A tryptophan, flanked by arginine and lysine along one strand, was the most distinctive residue of the binding site on this target, a UpxY family transcription antiterminator from an unclassified Chitinophaga.

Target sequence: MSHVCQLEKKWFVLFTKPRYEKKIAQEISLMDYEHYLPLRTTLRKWSDRTKRIQEPLFPNYLFVKISMQEKYKVLSADGVVKFVSFAGRPVPISEMEIVKIKRIESADHDIAVERFSSIGEKVKVTEGIFAGLEGELIRAPQGSRLLIKLHMINYAISVEMHTSHVQKIV

The starting binder had 67 residues, forming an N-terminal loop and two helices: QRLDFYADPEPLIVLVEELIKLLKKLKKSKDPKERLEILYNIIKTINQIINISEQQIEYWKEEAKKQ

Predicted structure:
């Protein structure tokens, strides 16, 4: 790897201990490193009320934008387990993938977690807030859903999708 | 995609350790609202163990095809 590549700040993925995501995000913020923790609102029901809870969209995962010189400082944060890696090296993700995740985060309450093994018909979204995204259409009696697989974190989710807003990819 | 992260058992070990902690907290807890919160966290941890295990199965299926 060239010397210039080691100085360039790129997005990387941290795997964290369960329920440490927000604490680690605060610690990384105190280091003055850019980070992104996608959240969603979950409704918790008790007998006589519903409570809104903000929780990580992808449990155990946190995104950080750093150079490789900053790797060991990040690993020193309590609750960081490791970087998502290949051959022992953190694998960067593109700015475009971060933007895609932010668009998914905006769907908030519509998001459902899916099994990564789920399969649908390959489609491209033509209309709506997800226009331009590719995914897999899952048809169901209650309505169609767009399955989105985030291969960098090996995570699968779905959002409501009208069949008129997609086109098949050959 | 060749992410060896999914071949590493360490993420599953971390999740199982958390599950054990949650079960120990449940054993000591007497407050119904606290017990409910612990149970929600137990279910989330179990679901993540399942998700990670499925990812590792898919990883090793692809590795097996290379033989």
């Amino acid at each position: 790897m060239s010397h210039v590549c080691q100085l360039e700040k790129k997005w990387f993925v941290l795997f964290t201990k369960p329920r440490y995501e927000k604490k680690i995000a605060q610690e990384i913020s105190l280091m003055d490193y850019e980070h992104y923790l996608p959240l969603r609102t979950t409704l918790r029901k008790w007998s006589d009320r519903t409570k809104r809870i903000q929780e990580p969209l992808f449990p155990n995962y946190l995104f950080v934008k750093i150079s490789m010189q900053e790797k060991y400082k990040v690993l020193s944060a309590d609750g960081v387990v490791k970087f998502v890696s290949f051959a022992g090296r953190p694998v960067p993700i593109s700015e475009m993938e971060i933007v895609k995740i932010k668009r998914i985060e905006s769907a908030d309450h519509d998001i459902a977690v899916e099994r990564f093994s789920s399969i649908g018909e390959k489609v491209k979204v033509t209309e709506g807030i997800f226009a331009g995204l590719e995914g897999e259409l899952i048809r169901a009696p209650q309505g169609s859903r767009l399955l989105i697989k985030l291969h960098m974190i090996n995570y699968a989710i779905s959002v409501e999708m009208h069949t008129s807003h997609v086109q098949k990819i050959v | 995609q060749r992410l060896d992260f999914y071949a590493d058992p360490e993420p599953l070990i971390v999740l199982v350790e958390e599950l054990i902690k949650l079960l120990k907290k449940l054993k000591k807890s007497k407050d119904p609202k606290e017990r409910l919160e612990i149970l929600y966290n137990i279910i989330k941890t179990i679901n993540q163990i399942i998700n990670i295990s499925e990812q590792q199965i898919e990883y090793w299926k692809e590795e097996a095809k290379k033989q």

All structures and outcomes here were predicted by a structural model, and none was measured. Each design mutated the best binder so far, called the incumbent, and was compared with it.

The first design made Lys33→Asp in helix 2, where the lysine had no steady contact with the target. Introducing it was predicted to raise binding, and it became the incumbent. Asp33 packed on the target's Trp46 and hydrogen-bonded to Ser47, including its backbone. These bonds probably outweighed any repulsion from the target's nearby Asp48.

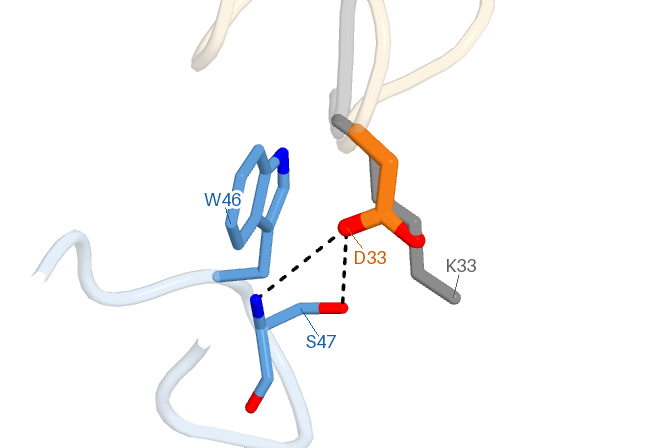
Lys33→Asp beside the target's Trp46 and Ser47, with the old side chain gray, the new one orange and target residues blue. Here and below, any dashes link polar atoms that lie close in one sampled model; the text follows the consensus of the predictions, so the two can differ.

Tyr6→Leu and Asp8→Gln altered the loop, where the tyrosine had hydrogen-bonded to the target backbone at Ile153 and Asn154, and the aspartate had formed a salt bridge with target Lys82. Predicted affinity was essentially unchanged, so the incumbent stayed. Both new side chains only grazed the target, but the binder's Glu10 took over the bridge to Lys82, perhaps compensating.

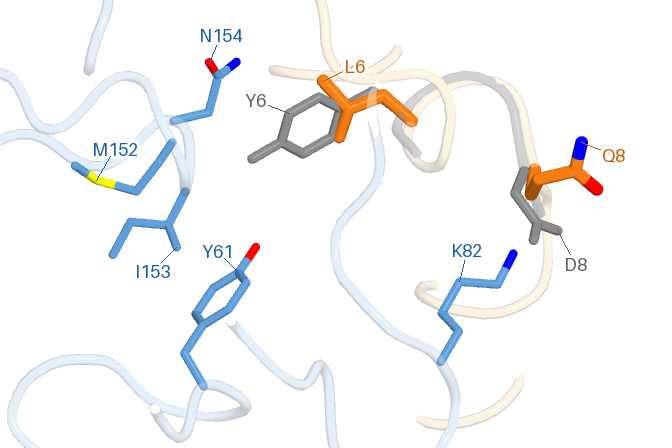
Tyr6→Leu and Asp8→Gln, with target Tyr61, Lys82 and Met152 to Asn154.

Glu18→Gln, in helix 1, replaced a residue that packed on target Pro18 and paired with target Arg19. Carrying it, the binder formed a weaker modelled interaction than the incumbent, and the mutation was dropped. Glutamine kept the packing but lost the salt bridge, suggesting that the negative charge mattered.

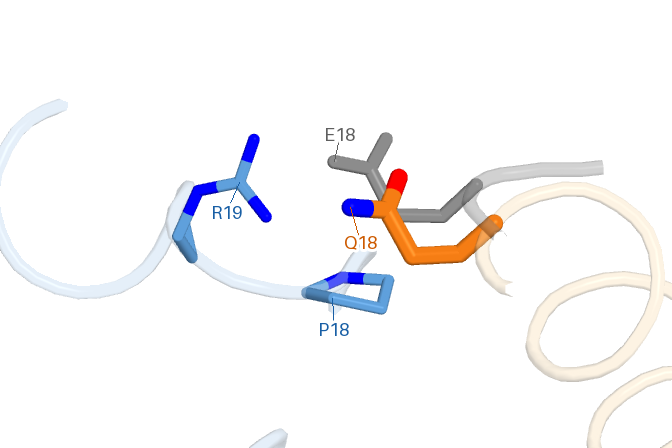
Glu18→Gln near target Pro18 and Arg19.

Glu18→Asp shortened that same side chain against target Pro18 and Arg19. This variant outperformed the incumbent in predicted binding and replaced it. The contacts stayed the same, so they did not explain the gain, although a shorter side chain may give up less freedom when held in a salt bridge.

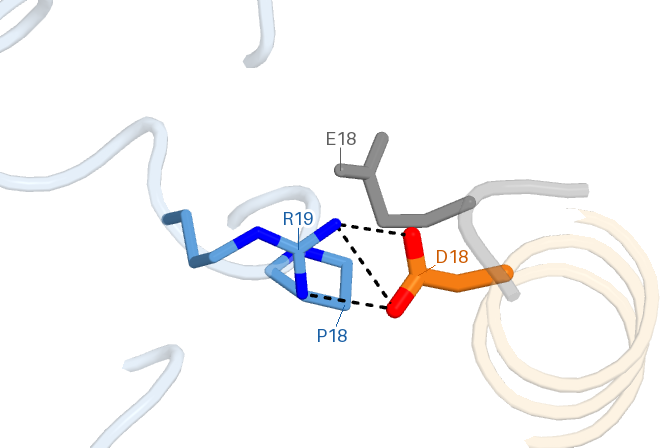
Glu18→Asp near target Pro18 and Arg19.

Pro11→Arg and Val14→Leu came together in helix 1. The proline had rested on target Phe15, and the valine on target Lys17 and Val81. In two words, the prediction was far worse, and the pair was discarded. The model could no longer place the binder with confidence. Larger side chains may have crowded a close fit, or arginine may have been repelled by the target's lysines.

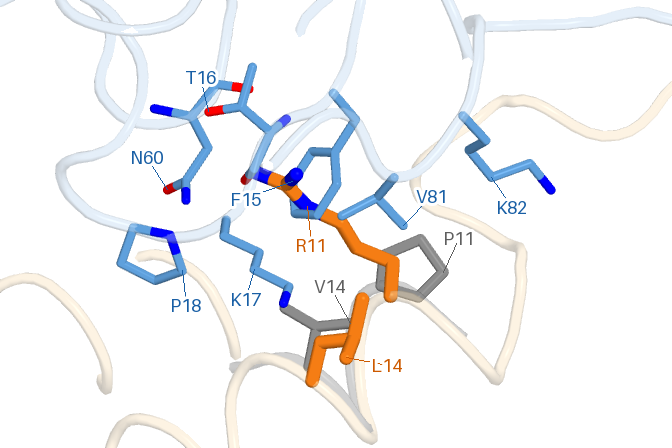
Pro11→Arg and Val14→Leu laid onto the earlier design's pose, with target Phe15 to Pro18, Asn60, Val81 and Lys82.

Gln55→Gly and Glu58→Lys lay in helix 2, where the glutamine had packed on and hydrogen-bonded to target Asn154, and the glutamate had no stable partner. Introducing both raised predicted binding, and they were kept. The new residues hardly reached the target, but the binder's Asn51 gained a backbone hydrogen bond with Asn154, and its Gln48 packed on target Pro59. Losing a side chain may have let the helix settle closer, though neither mutation was tested alone.

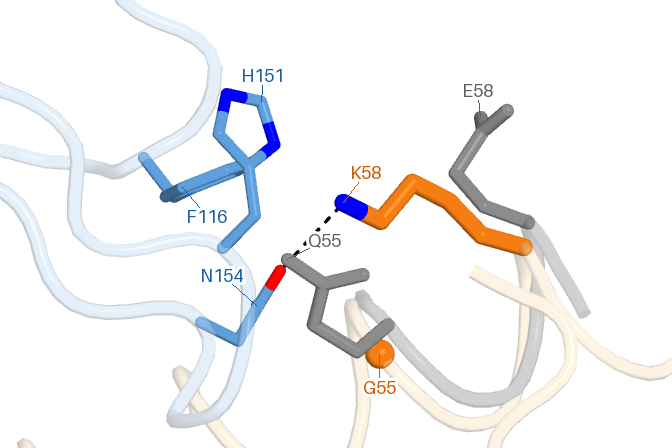
Gln55→Gly and Glu58→Lys, with target Phe116, His151 and Asn154.

Asp18→Pro and Glu54→Arg replaced two acids, one paired with target Arg19 and the other with target Arg115. Computed affinity was sharply reduced, and the incumbent stood. The new proline still packed on the target's Pro18, but both salt bridges vanished. Proline could also have strained helix 1, and Arg54 put a positive charge where the target offered one of its own.

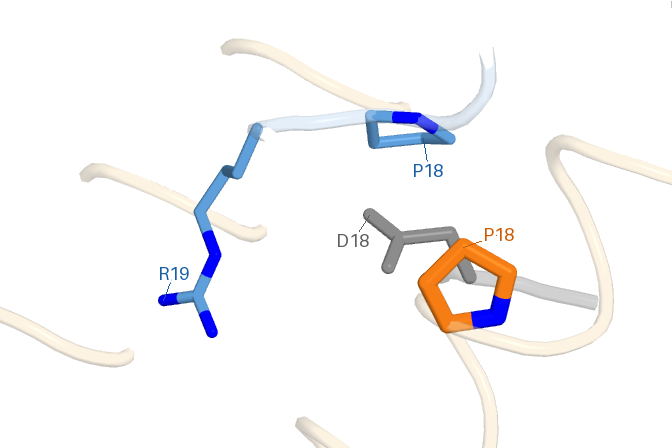
Asp18→Pro beside target Pro18 and Arg19.

Tyr6→Phe removed the hydroxyl from a loop residue that hydrogen-bonded to the target backbone from Met152 to Asn154, while Thr45→Asp changed a helix 2 residue that just brushed target Arg19. With both, the modelled interaction was stronger, giving a new incumbent. Phe6 packed on all three residues of that stretch, so the hydroxyl appeared dispensable. Asp45 made only slight contact with target Pro18 and Arg19, but its charge may have suited the arginine.

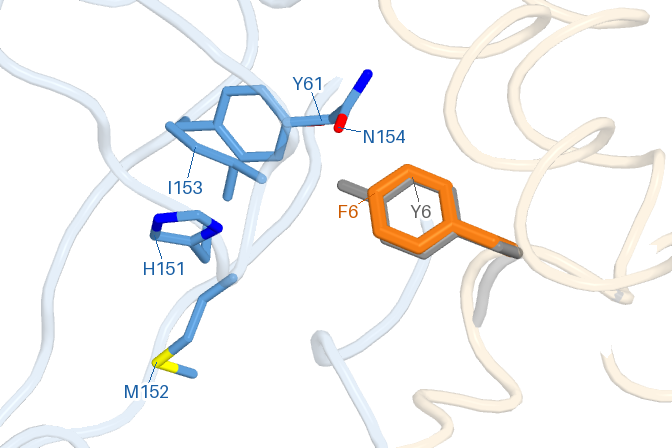
Tyr6→Phe, with target Tyr61 and His151 to Asn154.

Leu36→Asn and Gly55→Asp changed helix 2 residues in light contact with target Trp46 and Asn154, respectively. The variant underperformed the incumbent in predicted binding and was set aside. Asn36 packed on the tryptophan and Asp55 still only skimmed Asn154, while the binder's Lys58 lost a hydrogen bond it had by then formed with Asn154. With other contacts gained, the cause remained unclear.

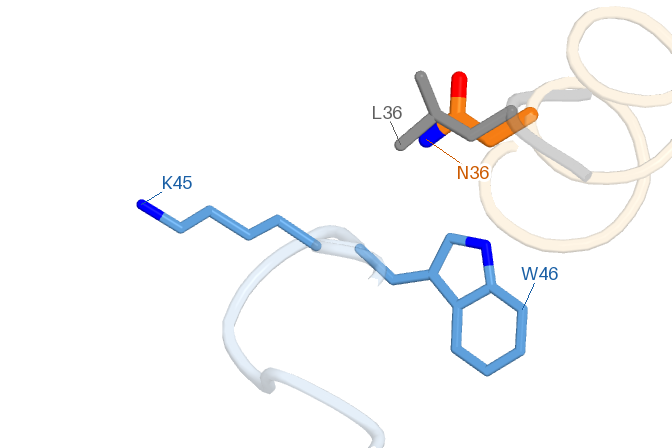
Leu36→Asn beside target Lys45 and Trp46.

Leu3→Thr altered a loop residue lying on target Val91 and Met152, and Asn51→Ile altered the helix 2 residue with a backbone hydrogen bond to target Asn154. In a word, the prediction was better, and both were carried forward. Thr3 packed on target Val84 and Val91, while Ile51 kept the backbone bond and added packing on target Tyr155. Covering that ring with a hydrophobic side chain plausibly helped, though the two contributions could not be separated.

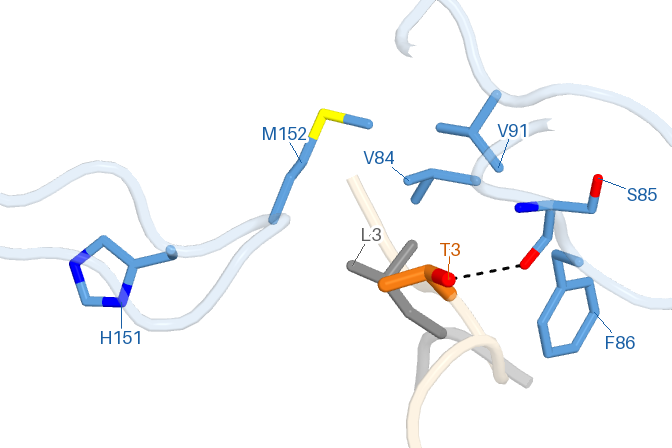
Leu3→Thr, with target Val84 to Phe86, Val91, His151 and Met152.

Asp8→Pro and Asp18→Glu changed the partners of target Lys82 and Arg19. Introducing them lowered predicted binding, so neither was retained. Both residues lost their salt bridges, although the binder's Asp45 picked up Arg19, and helix 1 lost some packing on target Phe15. The result fitted the earlier preference for aspartate at position 18, but the proline could equally have been responsible.

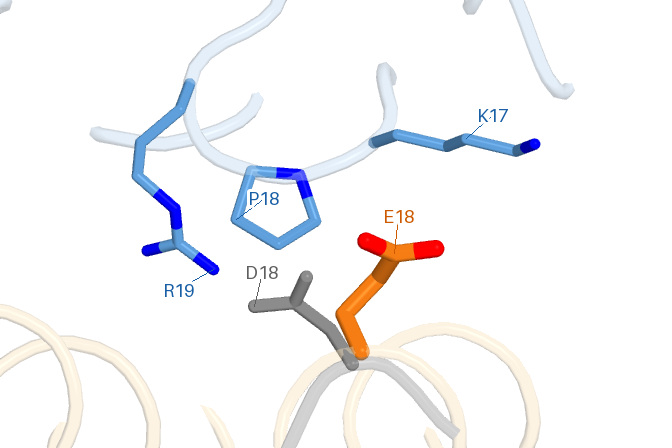
Asp18→Glu near target Lys17, Pro18 and Arg19.

Phe5→Leu replaced a loop ring nestled among target Phe15, Tyr61, Lys82 and Val84, and Glu54→Phe replaced the partner of target Arg115. Expected affinity was reduced, and the incumbent remained. Leu5 held on to Tyr61 and Val84 and reached target Ile153, but lost Phe15 and Lys82. Phe54 formed no salt bridge. Either poorer filling of the pocket or the missing charge could have accounted for the decline.

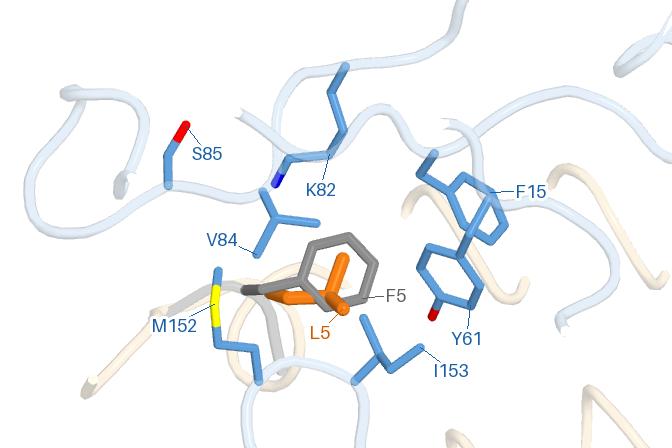
Phe5→Leu, with target Phe15, Tyr61, Lys82, Val84, Ser85, Met152 and Ile153.

Phe5→Ile and Glu54→Ser revisited the ring in that pocket and the acid facing target Arg115. The modelled interaction was weaker than the incumbent's, and these too were dropped. Ile5 packed only on target Phe15, the binder's Asp4 switched partners, and Ser54 could not replace the salt bridge. An aliphatic side chain seemed unable to span the pocket, but the lost charge again confounded the comparison.

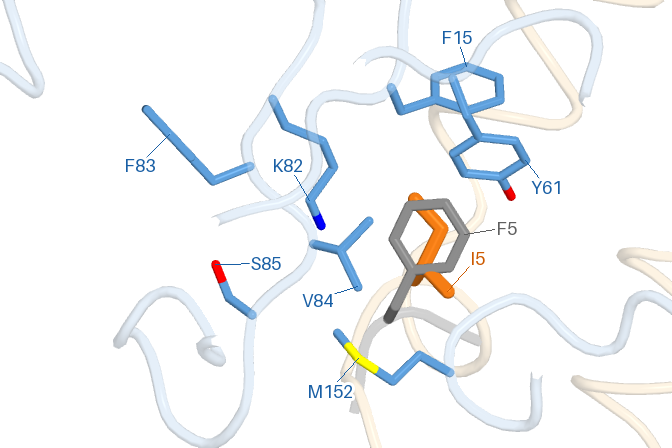
Phe5→Ile, with target Phe15, Tyr61, Lys82 to Ser85 and Met152.

Asp8→Glu lengthened the loop residue paired with target Lys82, and Lys58→Arg changed the helix 2 residue hydrogen-bonded to target Asn154. The variant's predicted binding paralleled the incumbent's, so it was not adopted. Glu8 made no lasting contact, and the binder's Glu10 again took over Lys82. Arg58 kept the bond to Asn154 and also reached target Phe116 and the backbone of His151. Gains and losses may have cancelled.

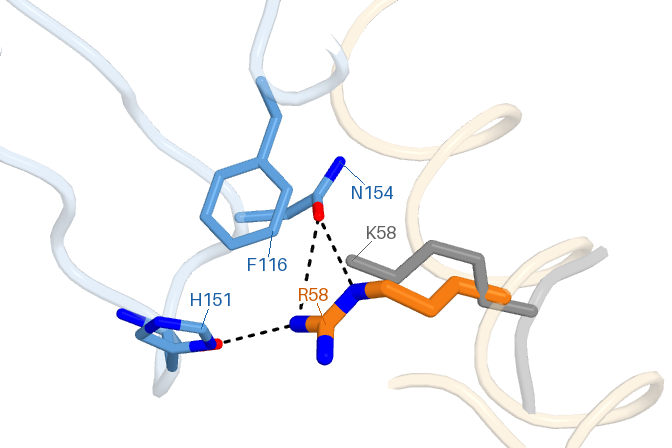
Lys58→Arg, with target Phe116, His151 and Asn154.

Glu54→Asp, made alone, shortened the acid paired with target Arg115. In a word, the predicted effect was neutral, and glutamate stayed. Aspartate preserved the salt bridge, suggesting that this position tolerated either length of acid.

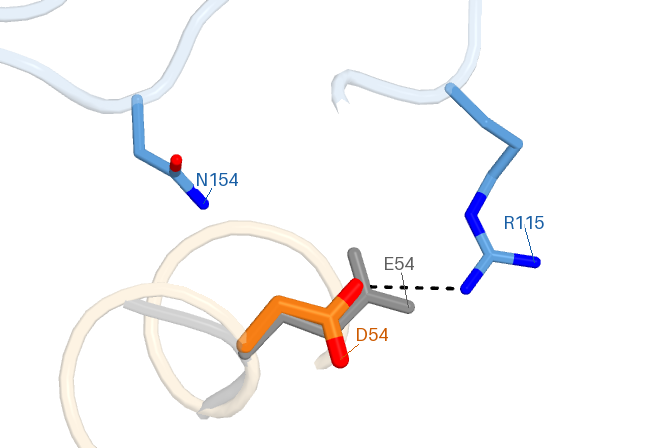
Glu54→Asp near target Arg115 and Asn154.

Asp33→His and Lys44→Glu both lay in helix 2. The aspartate had engaged target Trp46 and Ser47 close to Asp48, while the lysine had paired with target Glu55, packed on Pro59 and sat near Arg44. Introducing them left predicted binding intact, and the incumbent was retained. His33 stayed on Trp46, shedding both the Ser47 bonds and the like-charge contact with Asp48. Glu44 bridged to target Arg19 but now faced the like charge of Glu55. Each mutation apparently traded an advantage for a drawback.

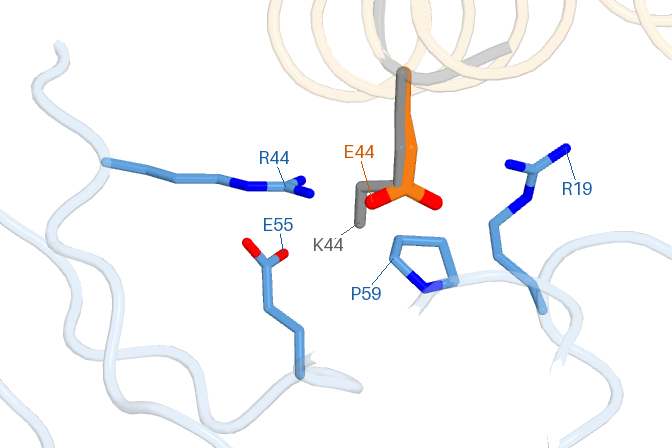
Lys44→Glu among target Arg19, Arg44, Glu55 and Pro59.

Leu22→Met changed a helix 1 residue packed against target Arg19. Predicted affinity was about the same, and leucine was kept. Methionine made the same contact, probably because either greasy side chain could lie along the arginine's hydrocarbon stem.

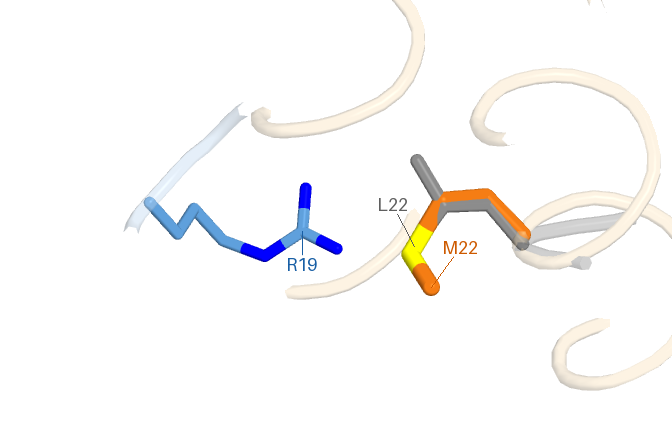
Leu22→Met beside target Arg19.

The best design overall therefore carried Leu3→Thr, Tyr6→Phe, Glu18→Asp, Lys33→Asp, Thr45→Asp, Asn51→Ile, Gln55→Gly and Glu58→Lys. It had a confidently modelled interface and was predicted to bind far better than the starting binder.

Its sequence was: QRTDFFADPEPLIVLVEDLIKLLKKLKKSKDPDERLEILYNIIKDINQIIIISEGQIKYWKEEAKKQ

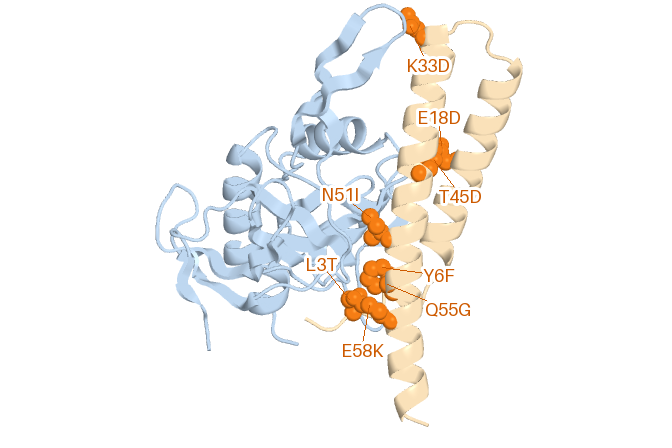
The whole final complex, with the target pale blue, the binder pale orange and side chains that differ from the start as orange spheres.

The predictions favored a binder that met the target's positive charges with acids. The clearest case was aspartate at binder position 18, against target Arg19. Either acid served at position 54, opposite target Arg115, and an acid at position 8 or 10 could pair with target Lys82. Aspartate also beat lysine at position 33, beside target Trp46 and Ser47, while position 44 faced mixed charges and showed no clear preference.

The favored packing, inferred mostly from paired mutations, used phenylalanine at binder position 5 in the pocket by target Phe15 and Tyr61, another at position 6 along target Ile153 and Asn154, and isoleucine at position 51 against target Tyr155. Compact residues at 11 and 14, glycine at 55 alongside a basic residue at 58, and leucine or methionine at 22 completed the picture. The predictions argued against removing the charge at binder position 18, enlarging 11 and 14 together, or giving up the ring at 5 along with the acid at 54.